# Editing a nanobody against a clostridial carbohydrate-binding protein

The target is a carbohydrate-binding protein from Clostridia, possibly a single domain of it: MFRLPTAQRRIEKRQTAQIDHGISITPMPITMNEEVTITYDGHLAQNNAQAVYLHVGSGDVRSWENVQDIQMEKVNDAWVANIVPTDSRLNFCFHDGANNWDNNYNLNWSVTVHNGRQI

The starting nanobody, numbered sequentially like the target: QVQLQESGGGLVQAGGSLRLSCAASGRTSRIRSIGWFRQAPGKEREFVATVFLSTGVIVYADFVKGRFTLSRDNAKNMVYLQMNSLKPEDTAVYYCGAKEGRTGFTKAERYDYWGQGTQVTVSS

Here is the predicted structure of the unmutated complex.
Amino acid sequence: MFRLPTAQRRIEKRQTAQIDHGISITPMPITMNEEVTITYDGHLAQNNAQAVYLHVGSGDVRSWENVQDIQMEKVNDAWVANIVPTDSRLNFCFHDGANNWDNNYNLNWSVTVHNGRQI
Amino acid sequence: QVQLQESGGGLVQAGGSLRLSCAASGRTSRIRSIGWFRQAPGKEREFVATVFLSTGVIVYADFVKGRFTLSRDNAKNMVYLQMNSLKPEDTAVYYCGAKEGRTGFTKAERYDYWGQGTQVTVSS
């Protein structure tokens, strides 16, 4: 038997969520310390960016913590990254490494990360 | 330490269908993705499709265009590739690969374990 994430053992119908145009997260809801897949085909991808980075942090939406740039992998016209959230909130946006950003008009995106033990 | 065994290949007419199976055994707990690649004579091994086991996300190469569907049975450690609307250019040896790392899922050299391959031949 392949190893299943804790959330799958407890919630059999976890789903892909389209967070915004060109952005999806699987699975939703997100469980802390378990992998999620983020797929991006927003305007950086549509404008043929040669690289896309997932710019991601935790904590308050107005004061991100532990900020990282994770290089995404291109498949067709989309970009994909697998990450493991370790805190209660995931804040993110995208850039191409050349100072072009897709950041939701400076609002960014933010989603709740659940503690699998409480649900 | 992981063994993969493909089955389901064969000869089929263009427009036909085949279902490939990949049985995984051994120490599978570290496997993060299982995917299919194919290799035609004189060509390099080409990415077809993969599933990320932790999230269930499936990614397909562009040439698939909805003709192939990857699925899995976690209880049986099985991954399947349903191939429909087959074309002569789909003729190749199809390989099941398993990967422990988190990146490089379209790159054959980043896969850690391989099956023996199963021949698919599509006649015109």
């Amino acid at each position: 038997m392949f190893r299943l994430p804790t959330a799958q053992r407890r919630i059999e119908k976890r789903q892909t969520a389209q967070i915004d145009h060109g952005i999806s997260i699987t699975p939703m809801p997100i469980t802390m310390n378990e992998e999620v897949t983020i797929t991006y085909d927003g305007h950086l991808a549509q404008n043929n960016a040669q690289a896309v980075y997932l710019h991601v942090g935790s904590g308050d939406v107005r004061s991100w913590e532990n900020v990282q740039d994770i290089q995404m992998e291109k498949v067709n016209d989309a970009w994909v990254a697998n990450i493991v959230p370790t805190d209660s909130r995931l804040n993110f946006c995208f850039h191409d490494g050349a100072n072009n950003w897709d950041n939701n008009y400076n609002l960014n995106w933010s989603v709740t990360v659940h503690n699998g033990r409480q649900i | 330490q992981v063994q993969l065994q493909e089955s389901g290949g064969g000869l089929v007419q263009a427009g036909g269908s085949l279902r490939l199976s990949c049985a995984a055994s051994g120490r599978t707990s570290r496997i993060r993705s299982i995917g299919w690649f194919r290799q035609a004579p004189g060509k390099e091994r080409e990415f077809v499709a993969t599933v990320f086991l932790s999230t269930g996300v499936i990614v397909y190469a562009d040439f698939v265009k909805g003709r192939f569907t990857l699925s899995r049975d976690n209880a049986k450690n099985m991954v399947y590739l349903q191939m429909n609307s087959l074309k002569p250019e789909d003729t190749a040896v199809y390989y099941c690969g398993a990967k422990e790392g988190r990146t490089g899922f379209t790159k054959a050299e980043r896969y850690d374990y391989w099956g023996q391959g199963t021949q698919v031949t599509v006649s015109s």

Every structure and outcome below is a computational prediction, not a measurement.

## Round 1: S29G/T55I

The binder's Ser29, in CDR1, grazes target Arg3. Its Thr55, in CDR2, rests against target Pro27, Glu35, Val36 and Thr37, hydrogen bonding to the last. What does S29G/T55I do to predicted affinity?

It reduces it sharply, and no reliable pose emerges. Isoleucine lacks threonine's hydroxyl, a plausible cause, although the two edits cannot be separated.

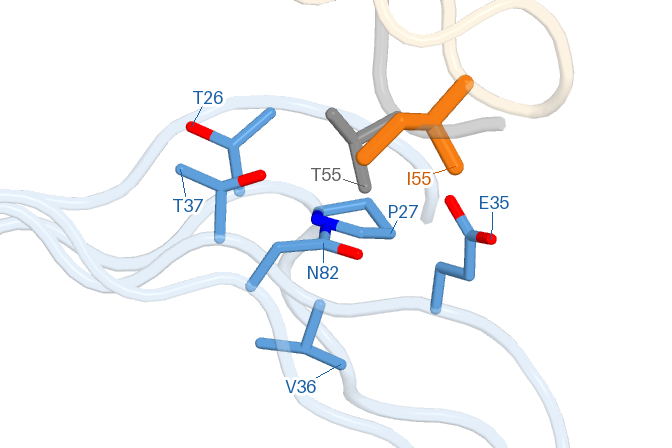
T55I beside target Pro27, Glu35, Val36 and Thr37, with the old side chain gray, the new one orange and target residues blue, as in all close-ups. Only one of the repeated predictions is pictured each time, with dashes for its possible hydrogen bonds; some don't hold up in repeat predictions, and the text doesn't count them.

## Round 2: V57H/T103R

The binder's Val57, in CDR2, lies against target Thr26 and Thr37, while its Thr103, in CDR3, brushes target Glu73. Does V57H/T103R leave predicted binding intact?

No, it impairs it severely. The binder finds no convincing placement, perhaps because one of the larger side chains crowds the interface.

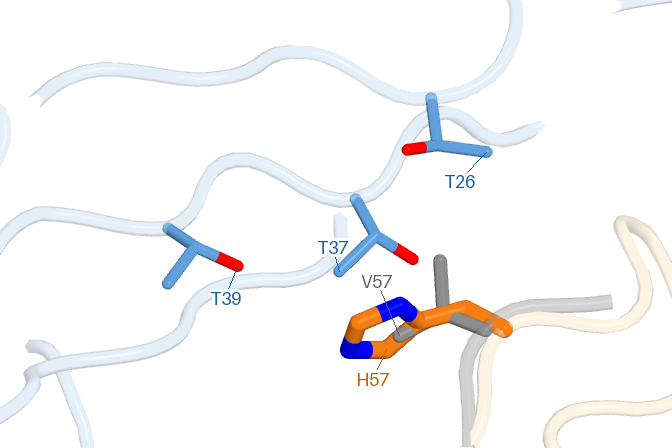
V57H, overlaid on the earlier pose, near target Thr26, Thr37 and Thr39.

## Round 3: T28L/S29T

In CDR1, Thr28 leans on target Phe2 and Ser29 skims target Arg3. Suppose someone swaps in T28L/S29T. Is that an upgrade for predicted binding?

No, more of a wash. Neither new residue keeps a steady contact, suggesting that these contacts with the target's N-terminus contribute little.

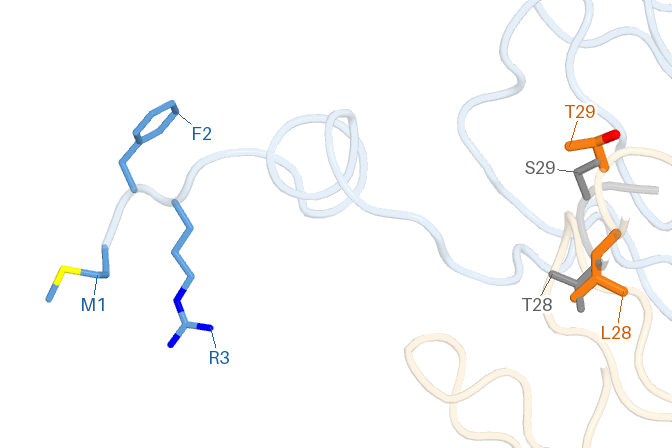
T28L/S29T near target Met1, Phe2 and Arg3.

## Round 4: F52G/T103H

The binder's Phe52, in CDR2, covers target Thr37, Val80 and Asn82, and its Thr103 lightly meets target Glu73. How does F52G/T103H affect expected affinity?

It falls steeply, with no dependable pose. Removing a ring that spans three target residues is the likelier cause, though it is not tested alone.

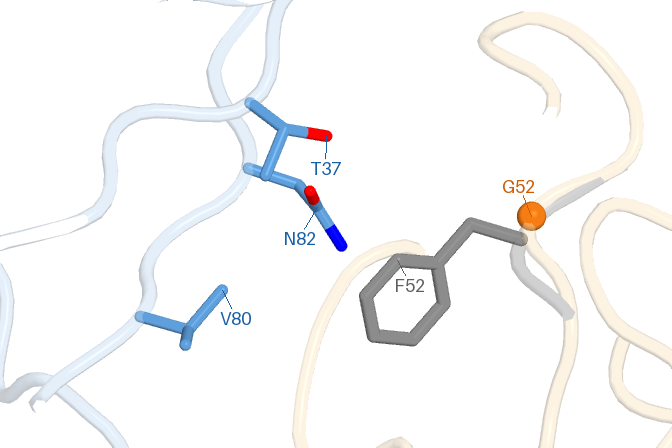
F52G beside target Thr37, Val80 and Asn82.

## Round 5: S54G/T55S

In CDR2, Ser54 hydrogen bonds to target Glu35, and Thr55 bonds to target Thr37 amid Pro27, Glu35 and Val36. Does modelled binding survive S54G/T55S?

Yes, and it improves, making this the parent sequence. Gly54 only grazes target Glu35, while Ser55 keeps the Thr37 bond and the Val36 contact. Smaller residues may let the loop settle more comfortably, but neither edit can claim the gain alone.

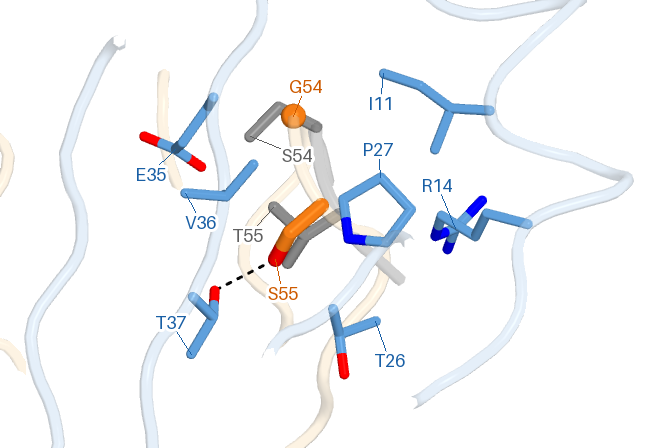
S54G/T55S near target Arg14, Glu35, Val36 and Thr37.

## Round 6: S55G

The binder's Ser55 touches target Val36 and hydrogen bonds to Thr37. Would S55G be an upgrade for predicted binding?

No, a downgrade. The pose shifts: the Gly55 backbone bonds to target Arg14 and Glu35, and the binder's Arg102 gains a bond to target Asn82 but leaves Val84. The binder's Phe52 also loses target Thr37 and Val80. The serine hydroxyl probably holds the loop in register.

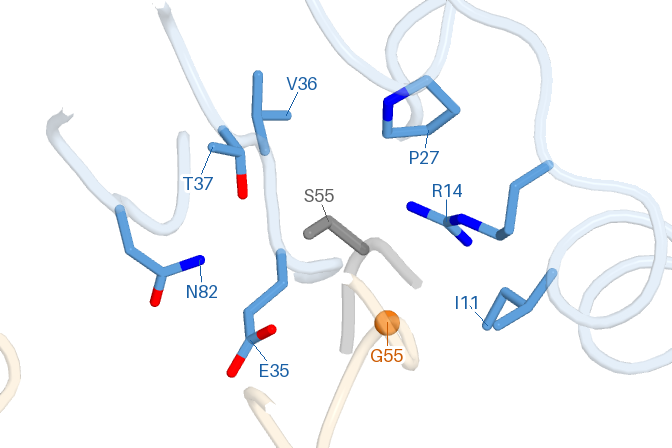
S55G near target Arg14, Glu35, Val36 and Thr37.

## Round 7: L53Y/S55L

In CDR2, Leu53 just reaches target Gln8, and Ser55 engages target Val36 and Thr37. What does L53Y/S55L do to computed affinity?

It reduces it greatly, leaving no credible pose. As in round 1, a larger hydrophobic residue replaces the hydroxyl at binder position 55, though Tyr53 may share the blame.

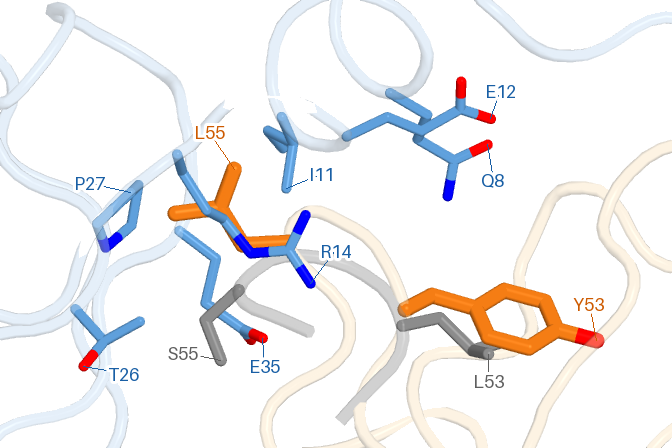
L53Y/S55L, overlaid on the earlier pose, near target Gln8, Arg14, Pro27 and Glu35.

## Round 8: T103N

The binder's Thr103 has only a glancing contact with target Glu73. Does T103N leave predicted binding intact?

Yes, and it improves it, so the edit joins the parent sequence. Asn103 hydrogen bonds to the backbone of target Asn82, and the binder's Arg102 now rests against that residue too. The amide apparently reaches a strand backbone that the shorter threonine does not.

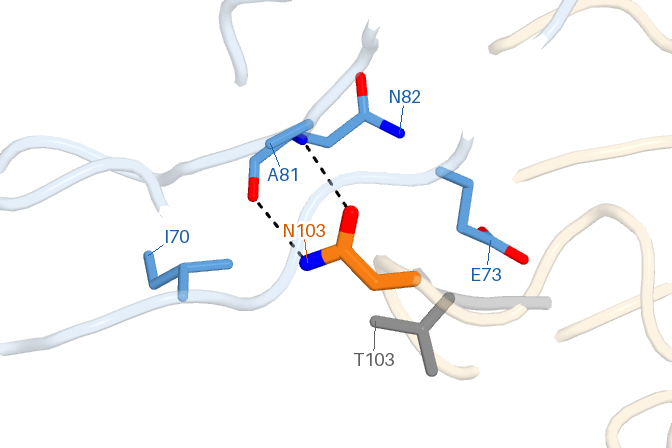
T103N near target Ile70, Glu73, Ala81 and Asn82.

## Round 9: S55Y/F105M

The binder's Ser55 meets target Val36 and Thr37. Its Phe105, in CDR3, lies across target Glu73, Val75 and Val80, with a backbone bond to Glu73. Suppose S55Y/F105M goes in. Is that a predicted upgrade?

No, a major downgrade, without a trustworthy pose. Tyrosine may be too large for its site, and flexible methionine may cover the valines less well than a flat ring.

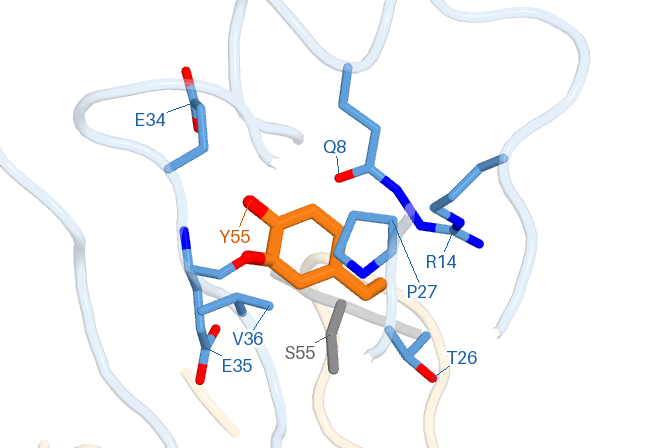
S55Y near target Thr26, Pro27, Glu35 and Val36.

## Round 10: R32I/G54S

The binder's Arg32, in CDR1, brushes target Glu35 and Val84, and its Gly54 also skims Glu35. What happens to expected affinity with R32I/G54S?

It drops sharply. Ile32 hardly reaches target Glu35 and Asn82, while Ser54 presses on Glu35. The binder's Ser55 trades target Val36 for Thr26, and its Arg102 stops resting on target Asn82. Losing a positive charge near Glu35 may contribute.

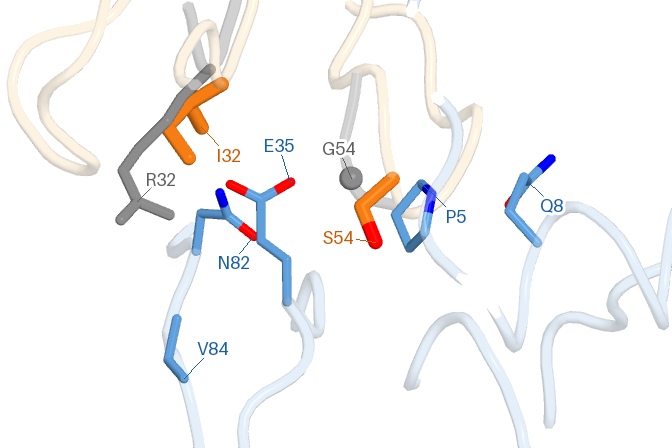
R32I/G54S near target Glu35, Asn82 and Val84.

## Round 11: G56T/N103S

The binder's Gly56, in CDR2, grazes target Arg14, and its Asn103 bonds to the target Asn82 backbone. Does modelled binding withstand G56T/N103S?

No, it suffers badly. Thr56 makes no lasting contact and Ser103 merely brushes target Glu73. The backbones of binder residues 54 and 55 gain bonds to target Glu35, but both Asn82 contacts won in round 8 disappear. Serine is probably too short, and Thr56 may also strain CDR2.

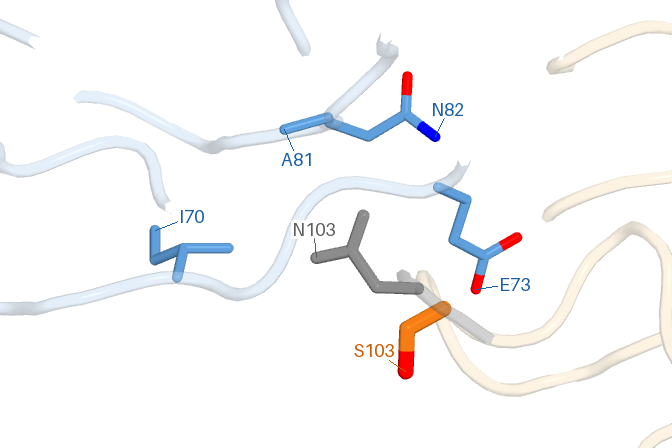
N103S near target Ile70, Glu73, Ala81 and Asn82.

## Round 12: G54S/S55N

The binder's Gly54 sits at the fringe of target Glu35, and its Ser55 engages target Val36 and Thr37. Would G54S/S55N be an upgrade for computed binding?

No, a downgrade. Ser54 hydrogen bonds to target Glu35, while Asn55 bonds to target Thr37 and the Thr26 backbone, leaning on Thr26 instead of Val36. Extra hydrogen bonds do not guarantee a better prediction, and these contacts leave the decline unexplained.

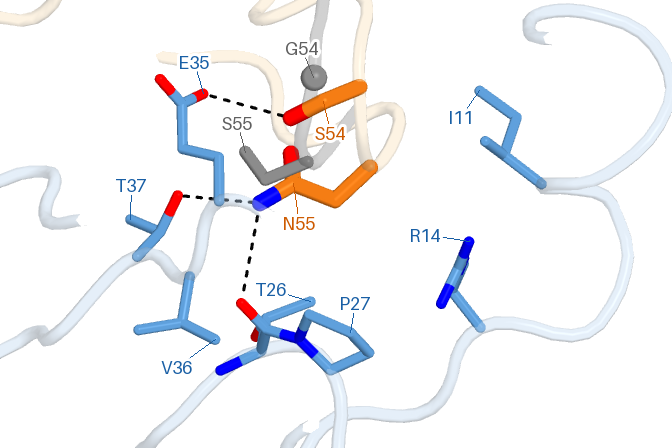
G54S/S55N near target Thr26, Glu35, Val36 and Thr37.

## Round 13: I34M/R102L

The binder's Ile34, in CDR1, now has no steady target contact. Its Arg102, in CDR3, lies along target Asn82, Ile83 and Val84, with a backbone bond to Asn82. What does I34M/R102L do to predicted affinity?

It raises it, and both edits enter the parent sequence. Leu102 keeps those contacts and adds target Glu35, while Met34 makes no steady contact. Leucine plausibly suits this partly hydrophobic patch better than arginine, although an indirect effect of Met34 remains possible.

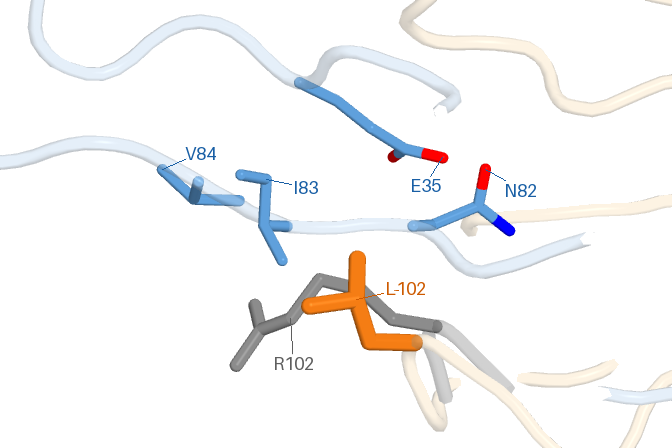
R102L beside target Glu35, Asn82, Ile83 and Val84.

## Round 14: S55T/N103H

The binder's Ser55 contacts target Val36 and Thr37, and its Asn103 rests on target Asn82 and bonds to its backbone. Does S55T/N103H leave expected binding intact?

Yes, essentially untouched, and the parent sequence stays. Thr55 keeps the Thr37 bond and adds target Pro27 and Glu35. His103 turns to target Ile70, and the binder's Thr106 leans on target Glu73. These gains may offset lost bonds, including those from the backbones of binder Gly54 and Leu102 to target Arg14 and Asn82. The tolerance of histidine here also points toward F52G as the problem in round 4.

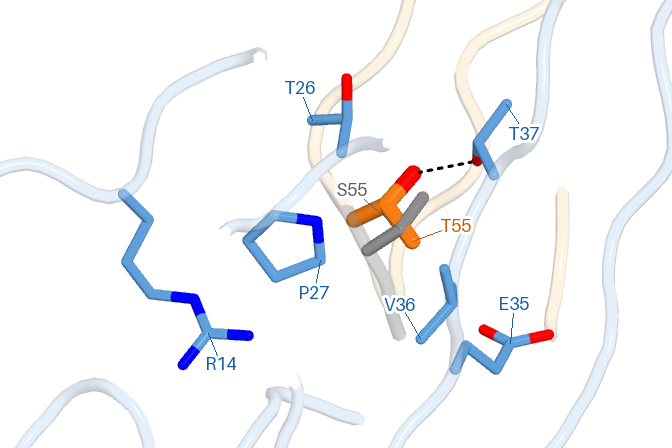
S55T near target Pro27, Glu35, Val36 and Thr37.

## Round 15: F52Y/S55A

The binder's Phe52 covers target Thr37, Val80 and Asn82, and its Ser55 touches target Val36 and bonds to Thr37. Suppose someone tries F52Y/S55A. Is that a predicted upgrade?

No, a large downgrade. Tyr52 keeps the same partners, but Ala55 touches only target Thr26. The binder's Lys107 gains a salt bridge to target Glu73, while its Arg32 loses one to target Glu35, and its Tyr60 and Asp62 lose bonds to target Asn76. The missing serine hydroxyl is a likely cause, as in round 6, though Tyr52 may contribute.

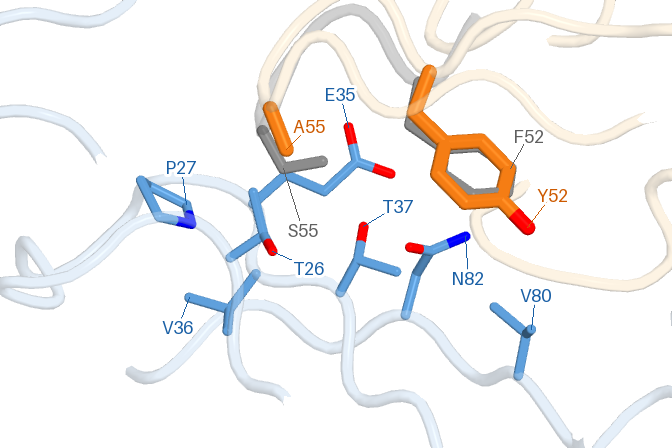
F52Y/S55A near target Thr26, Thr37, Val80 and Asn82.

## Round 16: G54S

The binder's Gly54 bonds through its backbone to target Arg14. What does G54S alone do to modelled affinity?

It leaves it about the same, and the parent sequence is unchanged. Ser54 rests on target Glu35, while the binder's Ser55 loses target Val36. This hints that the partner edits drive rounds 10 and 12, although the parent sequence differs there.

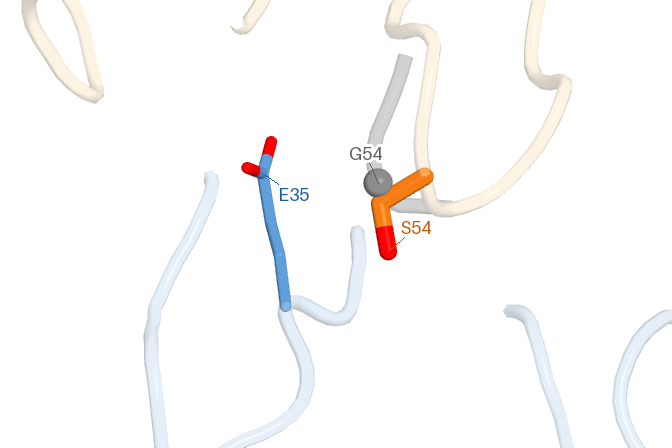
G54S beside target Glu35.

## Round 17: G104E

The binder's Gly104, in CDR3, makes a backbone hydrogen bond to target Glu73. Does predicted binding hold up under G104E?

Yes, essentially untouched, and the edit is not kept. Glu104 preserves the bond, and the binder's Thr106 now rests on target Glu73. A backbone contact probably explains why even a like-charged side chain is tolerated.

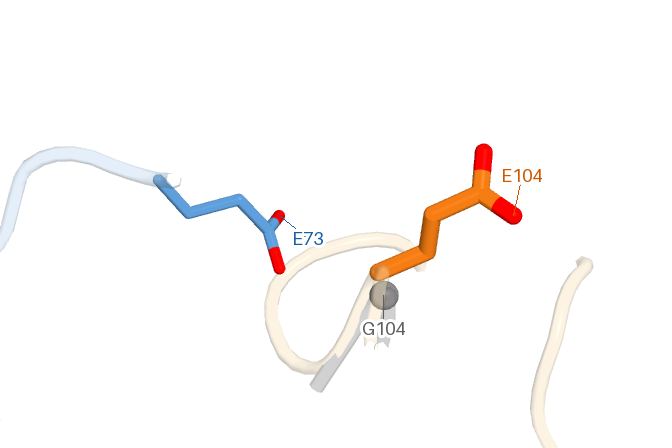
G104E beside target Glu73.

## What this target wants from a binder

The best design comes from round 13 and carries I34M/S54G/T55S/R102L/T103N. It is predicted to bind far better than the start, with a confidently modelled interface.

Its sequence is: QVQLQESGGGLVQAGGSLRLSCAASGRTSRIRSMGWFRQAPGKEREFVATVFLGSGVIVYADFVKGRFTLSRDNAKNMVYLQMNSLKPEDTAVYYCGAKEGLNGFTKAERYDYWGQGTQVTVSS

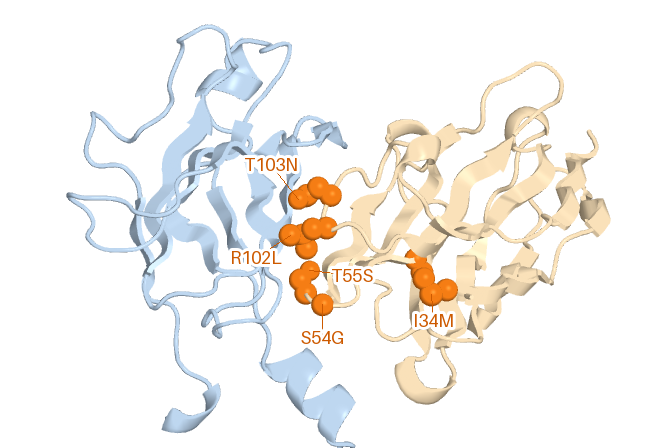
The final complex, with the target pale blue, the binder pale orange and the side chains that differ from the start as orange spheres.

In CDR2, the predictions favor a small hydroxyl residue at position 55, serine or threonine, bonded to target Thr37. Beside it they favor Phe52 over target Thr37, Val80 and Asn82, and glycine or serine at position 54. The binder's Val57 and Val59 add compact contacts with target Thr26, Thr37 and Val75.

In CDR3, they favor Leu102 along target Asn82 to Val84, Asn103 bonded to the Asn82 backbone, and Phe105 over target Val75 and Val80. Histidine at 103 is tolerated alongside Thr55. The backbone of binder residues 104 to 106 holds target Glu73. Elsewhere, the binder's Arg32 pairs with target Glu35, and its framework Tyr60 and Asp62 bond to target Asn76.

The predictions argue against removing the hydroxyl at binder position 55 or putting a bulky residue there. Replacing the binder's Arg32, Phe52, Gly56, Val57 or Phe105 also looks risky, though that evidence comes entirely from paired edits.